Designing a minibinder against a DUF4258 domain-containing protein

The target is a DUF4258 domain-containing protein from the Bacillus cereus group.

Target sequence: MSNSYFSYELSRIRKSLKEQRVLIGGHTELRCMKRGYFRKDIISCLNSGEITRVQNDSDDTKYIIEGEDSDGNPVVAVVAIRNMVEFDFKLVTFMPPVDNKRFSRVIGIKDTISYRVAI

Starting minibinder sequence: QKKKKLSKKAAKKAIRKVAKKLDGEEAEDLQELFEEMLELIEIQGGDYSDLPPPKKYKKSNSKSSEKRNKTYKLLELIQAAIYAAVLQESQ

Predicted complex (target, then binder):
């Protein structure tokens, strides 16, 4: 069942993806290539995934999208708002999921204030 | 009971030690993946719902599947290195 709280934001991202208005920078593309992810995997994640978290930092909004690569394996995308002439969004991160609860307790990473748009 | 936390600086140092045991390309991939893992964890915060760890990935015989499997193994190595460092500092 889709997450209705983020359905508007997700539809905007998907429309931008179809219109080639999601920037995939050279840095991110190189990392994807090293990890065995092609554009089809990115498209799969963004078209089939769900927004699970929104981070609002003073000048930056990022969406975490949990989805599947083209082989059906779990993958996480981080998509940032860019609102530029040529692009609405930028893919910042594309990697396998990690257990953030375990690592945040161990590494001493400060808790980040996150907006959860849904209850 | 308070748990001692590993500083981000100490975690990076532990990962560099492991990277020195790898070839140059694999070492760079490990460090890069670790840095991106840290950024992702910072975005997600502490108490939000977690992504489930992958237990078993669907098999593919493609060349891209081999690179993905290498990436999964690097994540496991990062996890092991971090927990070994935590154990060492708790002494």

Every structure and binding outcome here is a computer prediction, not a measurement.

Step 1. Y57→F, in a binder loop, is expected to make little difference. The tyrosine rests against the target's N73, whereas phenylalanine, the same ring without its hydroxyl, finds no lasting partner. That contact appears dispensable, and the starting design remains the incumbent, the best design so far.

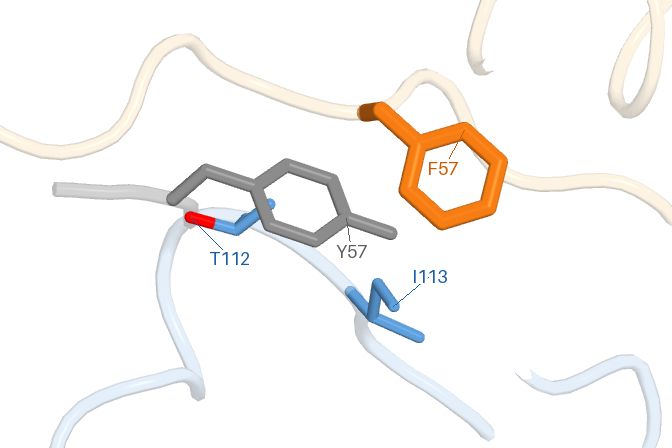
Y57→F near target T112 and I113, with the old binder laid onto the new pose, the old side chain in gray, the new one in orange and target residues in blue. Only one of the repeated predictions is pictured each time, with dashes for its possible hydrogen bonds; the text follows the consensus of the predictions, so the two can differ.

Step 2. K55→V, in the same loop, leaves predicted binding about level. The lysine has no stable contact with the target, and valine only grazes its P74 and P97. Elsewhere, binder S60 gains a hydrogen bond to target D71, while binder E36 and I41 lose some packing. The incumbent stays.

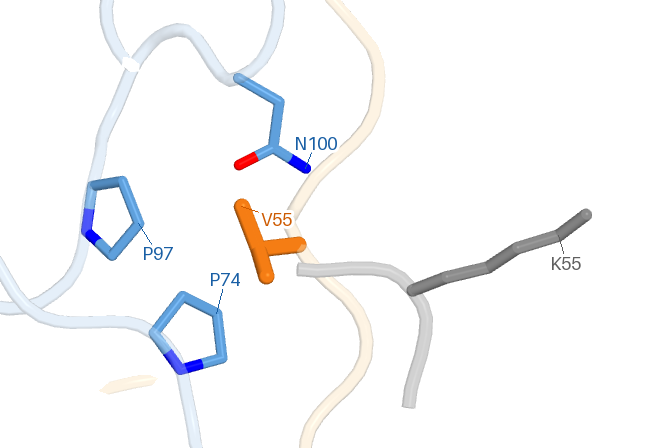
K55→V with target P74, P97 and N100, the old binder overlaid on the new pose.

Step 3. T71→Y, in the binder's fourth helix, is expected to hurt. Threonine sits against target R35 and P96. Tyrosine keeps both, reaches target Y37 and hydrogen-bonds to R35, but the binder shifts on the target. The large ring may fit only by displacing the rest of the interface, so extra contacts need not mean a better design. T71 is kept.

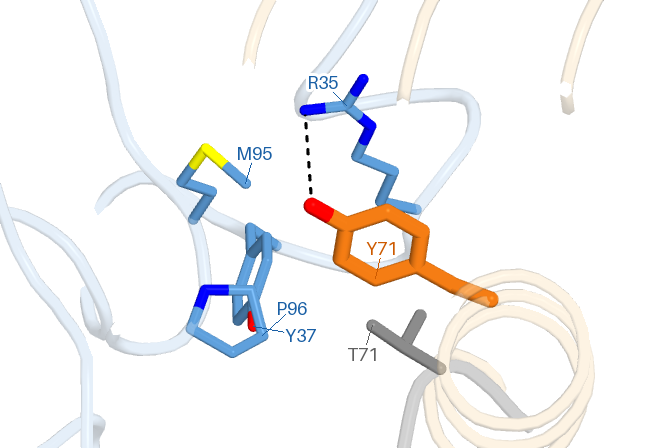
T71→Y among target R35, Y37, M95 and P96.

Step 4. With Y83→H, further along that helix, no real change is expected. Tyrosine lies against target R102, and the smaller histidine holds no steady contact. The pose moves and binder L6 loses its backbone hydrogen bond to target V106, while binder P52 picks up target D99. The rearrangement offers no net advantage and is not adopted.

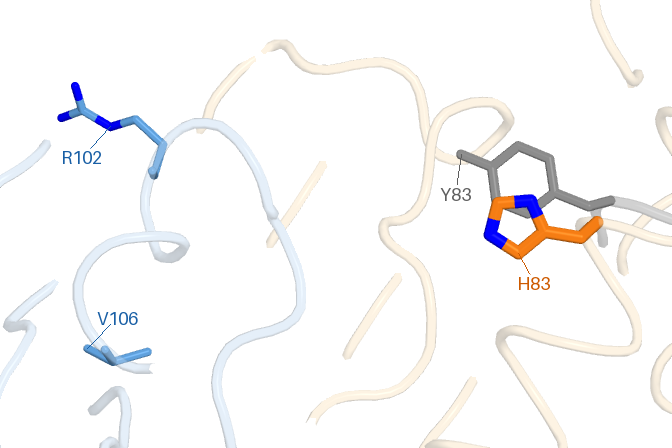
Y83→H beside target R102 and V106.

Step 5. L51→R, in a binder loop, is expected to help. Leucine only brushes target V98. Arginine forms salt bridges with target E50 and E66 and lies against T52, so the likely gain comes from placing a long, positive side chain within reach of an acidic patch. Binder Y48 also gains a hydrogen bond to target E66, and binder K5 engages target S104 and I107. This design becomes the incumbent.

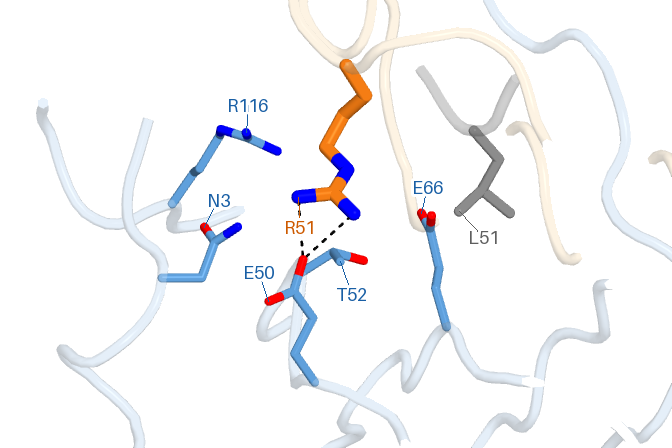
L51→R with target E50, T52 and E66, the old binder overlaid on the new pose.

Step 6. M37→Q, in the binder's second helix, is expected to hurt. Both side chains touch target V98 and F103, but glutamine puts a polar amide against these hydrophobic residues, which probably costs favorable contact with water without repaying it. Binder K5 also loses its hydrogen bond to the backbone of target S104. Methionine stays.

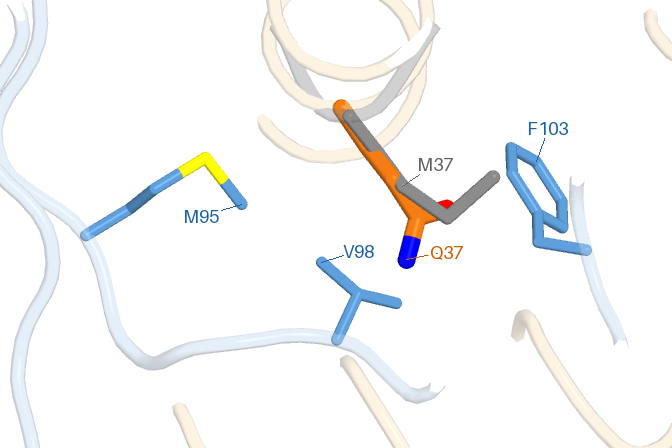
M37→Q against target M95, V98 and F103.

Step 7. D29→I, earlier in the second helix, comes out roughly neutral in the prediction. Aspartate's salt bridge with target K34 gives way to simple packing against that lysine. Binder E28 now pairs with K34 instead, which may be why the charge is not missed. The incumbent is unchanged.

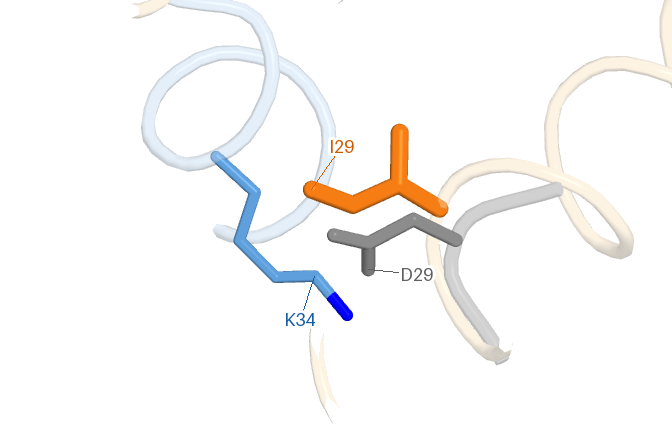
D29→I next to target K34.

Step 8. E36→I, in the middle of the second helix, is expected to hurt. Glutamate lies against target R31 and forms salt bridges with both R31 and R35. Isoleucine gives these up and touches target M95 instead, while binder D47 loses its salt bridge to target R53. A hydrophobic contact seems a poor exchange for a negative charge between the arginines, and the substitution is dropped.

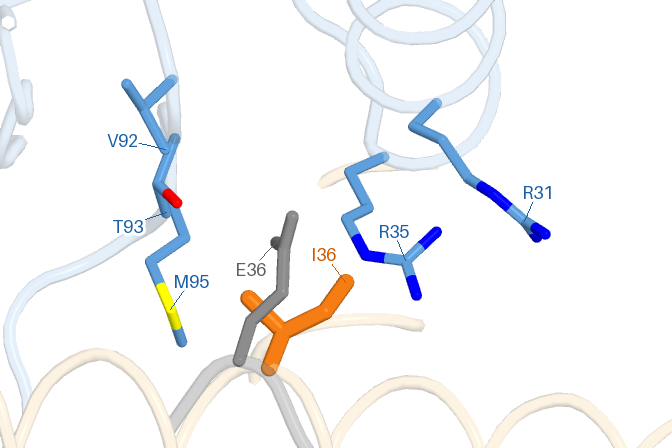
E36→I with target R31, R35, T93 and M95.

Step 9. R68→Y, in the fourth helix, is expected neither to help nor to hurt. Arginine makes salt bridges with target D41, D69 and D71 and hydrogen bonds with the backbone of R35 and G36. Tyrosine merely rests against target Y37 and N73. However, binder K59 takes over the pairing with target D41 and D69, so the acidic patch still has a positive partner, plausibly offsetting the loss. R68 remains in the incumbent.

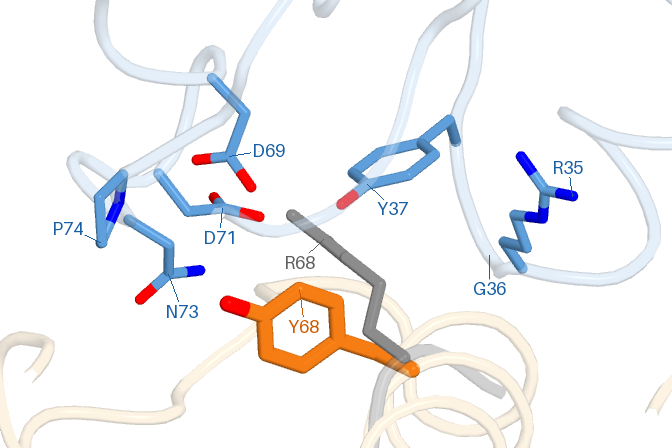
R68→Y among target R35, G36, Y37, D69, D71 and N73.

Step 10. Predicted binding holds steady with S49→G, in the binder's third helix. Serine touches target K101, while glycine, lacking a side chain, makes only glancing contact with target R116. Nearby, binder Y48 loses its hydrogen bond to target E66, and binder P53 settles against target V98 and D99. These changes seem to cancel, and serine is retained.

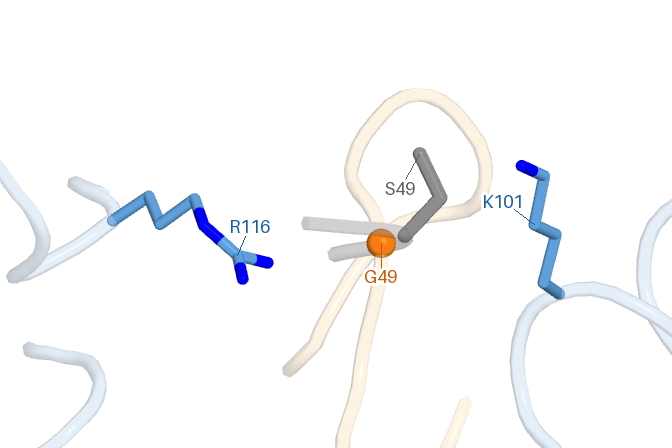
S49→G near target K101 and R116.

Step 11. E42→R, a charge reversal in the second helix, is expected to have little effect. Both residues lie against target I109, and the position's backbone hydrogen bond to target T112 is lost. Arginine gains a salt bridge with target D57 but also comes close to the positive K62, so repulsion may offset attraction. The incumbent stands.

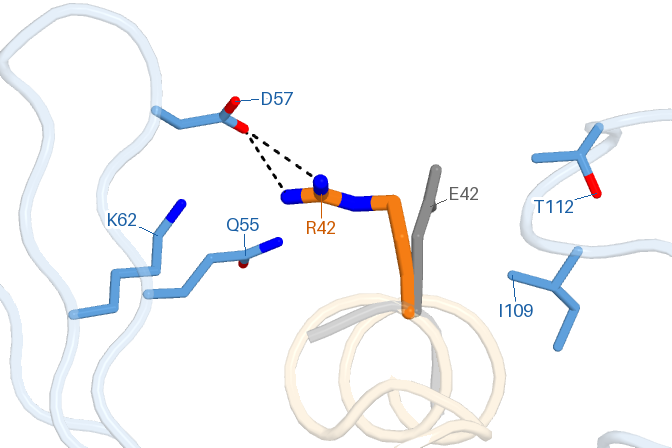
E42→R with target D57, K62, I109 and T112.

Step 12. Y83→L brings no appreciable predicted change. In the current incumbent, tyrosine hydrogen-bonds to target R102 and touches both R102 and V106. Leucine cannot make that side-chain bond but nestles against R102 and F103. Together with the histidine result, this suggests a tolerant position, and tyrosine stays.

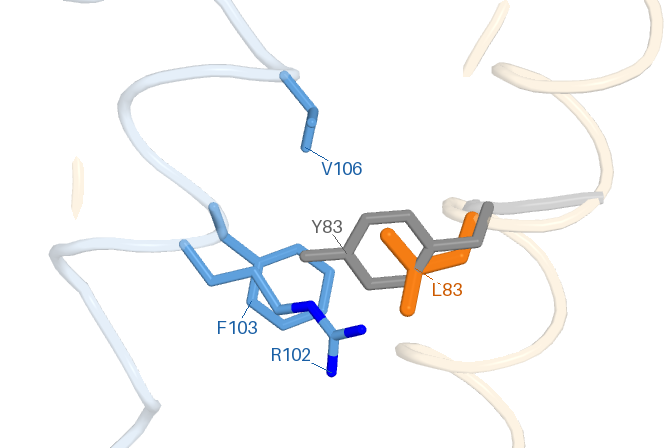
Y83→L against target R102, F103 and V106.

Step 13. E36→D is expected to help. Aspartate, shorter by one carbon, preserves the salt bridges with target R31 and R35 and also packs against T93. Around it, binder E35 pairs with target R31, binder E28 with target K34, and binder L33 meets target M95. Read alongside the isoleucine result, this suggests that the charge matters and that a shorter reach lets the helix seat more closely. D36 joins R51 in the new incumbent.

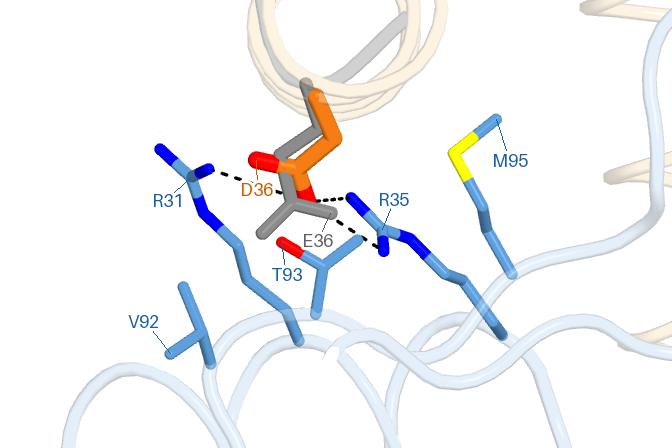
E36→D with target R31, R35, T93 and M95.

Step 14. Q44→S, at the end of the second helix, is predicted to be about neutral. Serine keeps the backbone hydrogen bond to target R53 and a hydrogen bond to N100, but loses glutamine's packing against target I64 and N100. A small polar residue apparently does enough here, though it earns no place in the incumbent.

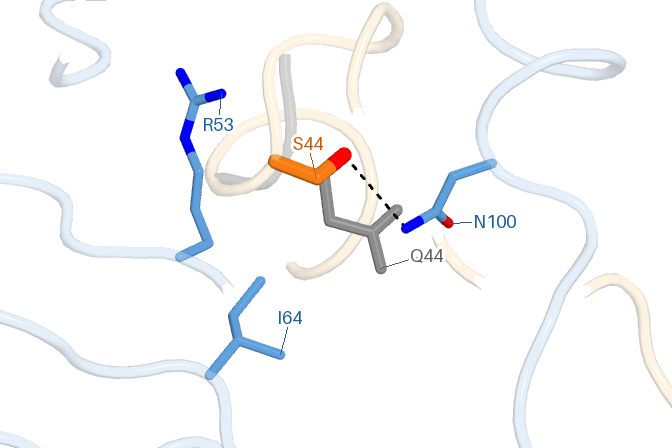
Q44→S among target R53, I64 and N100.

Step 15. For K5→N, in the loop near the binder's N-terminus, the expected effect is negligible. Lysine hydrogen-bonds to the backbone of target S104 and runs along R105 to G108, whereas asparagine only skims R105 and V106. New backbone hydrogen bonds from binder G46 and D47 to target K110 and D111 might compensate, but the contacts give no clear explanation. Lysine is kept.

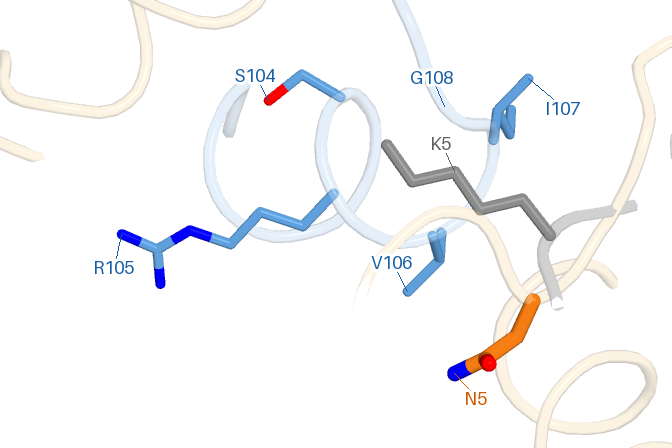
K5→N alongside target residues S104 to G108.

Step 16. L75→I, in the fourth helix, is expected to leave binding much as it is. The two isomers both lie against target P96 and V98, so this nonpolar surface seems to accept either branching pattern. Binder I78 gains contact with target F103, but the incumbent is not displaced.

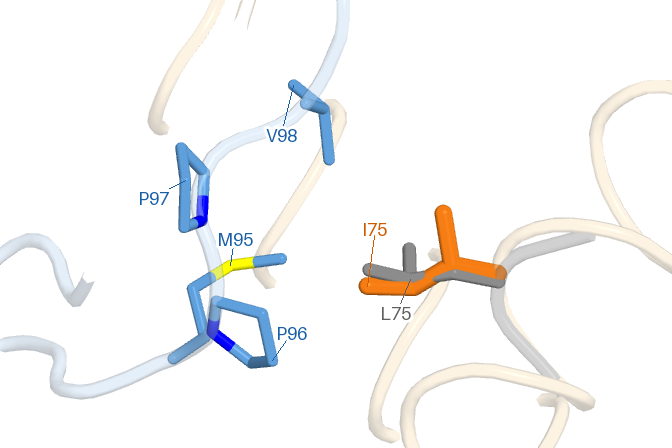
L75→I against target M95, P96, P97 and V98.

Step 17. E32→S, in the second helix, yields no predicted gain or loss. Glutamate forms salt bridges with target R31 and K34. Serine gives up both, while still touching R31 and adding a backbone hydrogen bond to target R35. Neighboring acidic binder residues also serve R31 and K34, which probably cushions the loss. E32 stays.

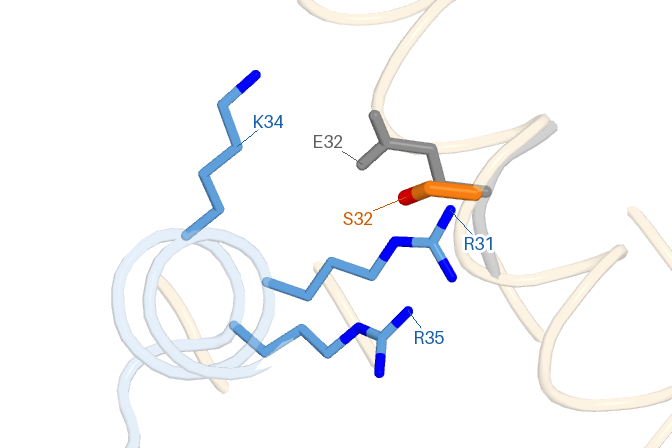
E32→S with target R31, K34 and R35.

Step 18. I43→L, late in the second helix, is expected to perform about as well as the incumbent. Both side chains contact target Q55 and V78, and leucine exchanges I64 for K62. Similar hydrophobic bulk appears to suffice on these target strands, and isoleucine is retained.

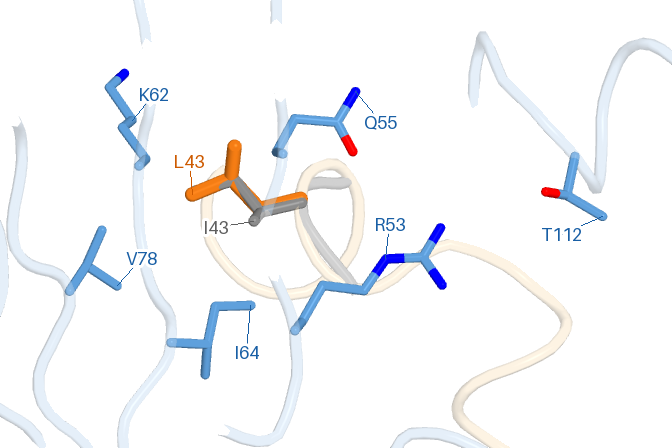
I43→L among target Q55, K62, I64 and V78.

The best design overall is the incumbent from step 13, which carries just L51→R and E36→D. It is predicted to bind far better than the starting design, and its interface is modelled with confidence.

Final minibinder sequence: QKKKKLSKKAAKKAIRKVAKKLDGEEAEDLQELFEDMLELIEIQGGDYSDRPPPKKYKKSNSKSSEKRNKTYKLLELIQAAIYAAVLQESQ

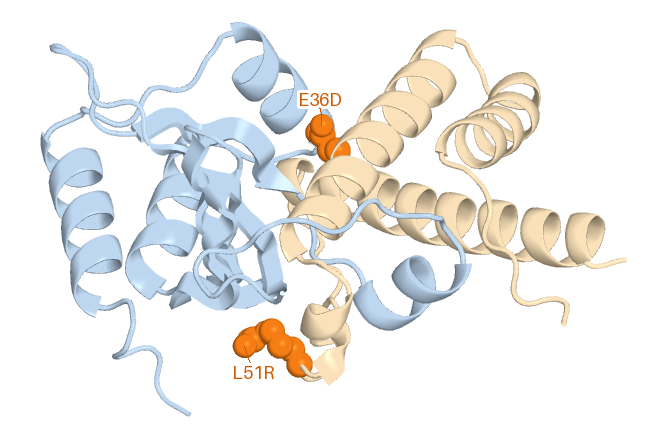
The whole final complex, with the target in pale blue, the binder in pale orange and the side chains that differ from the start as orange spheres.

The predictions favor a binder that complements the target's charged patches. Target R31 and R35 call for an acidic residue at binder position 36, preferably aspartate. Binder E28, D29, E32 and E35 surround target R31 and K34 with further negative charge, though D29 and E32 can each be spared. Arginine at binder position 51 suits the acidic patch around target E66. Binder R68 serves target D69 and D71, but appears replaceable when a nearby lysine reaches that region.

Between the charged patches, the predictions favor nonpolar packing. Binder M37 covers target V98 and F103, binder L40 and I43 lie on the target's strands around I64, and binder T71 and L75 meet target P96. Positions 43 and 75 accept leucine or isoleucine, while binder positions 5, 44, 49 and 83 tolerate the smaller residues tried.

The changes to avoid, on these predictions, are replacing the acid at binder position 36 with a hydrophobic residue, putting a polar amide at 37, and placing a bulky ring at 71, where the compact threonine is favored.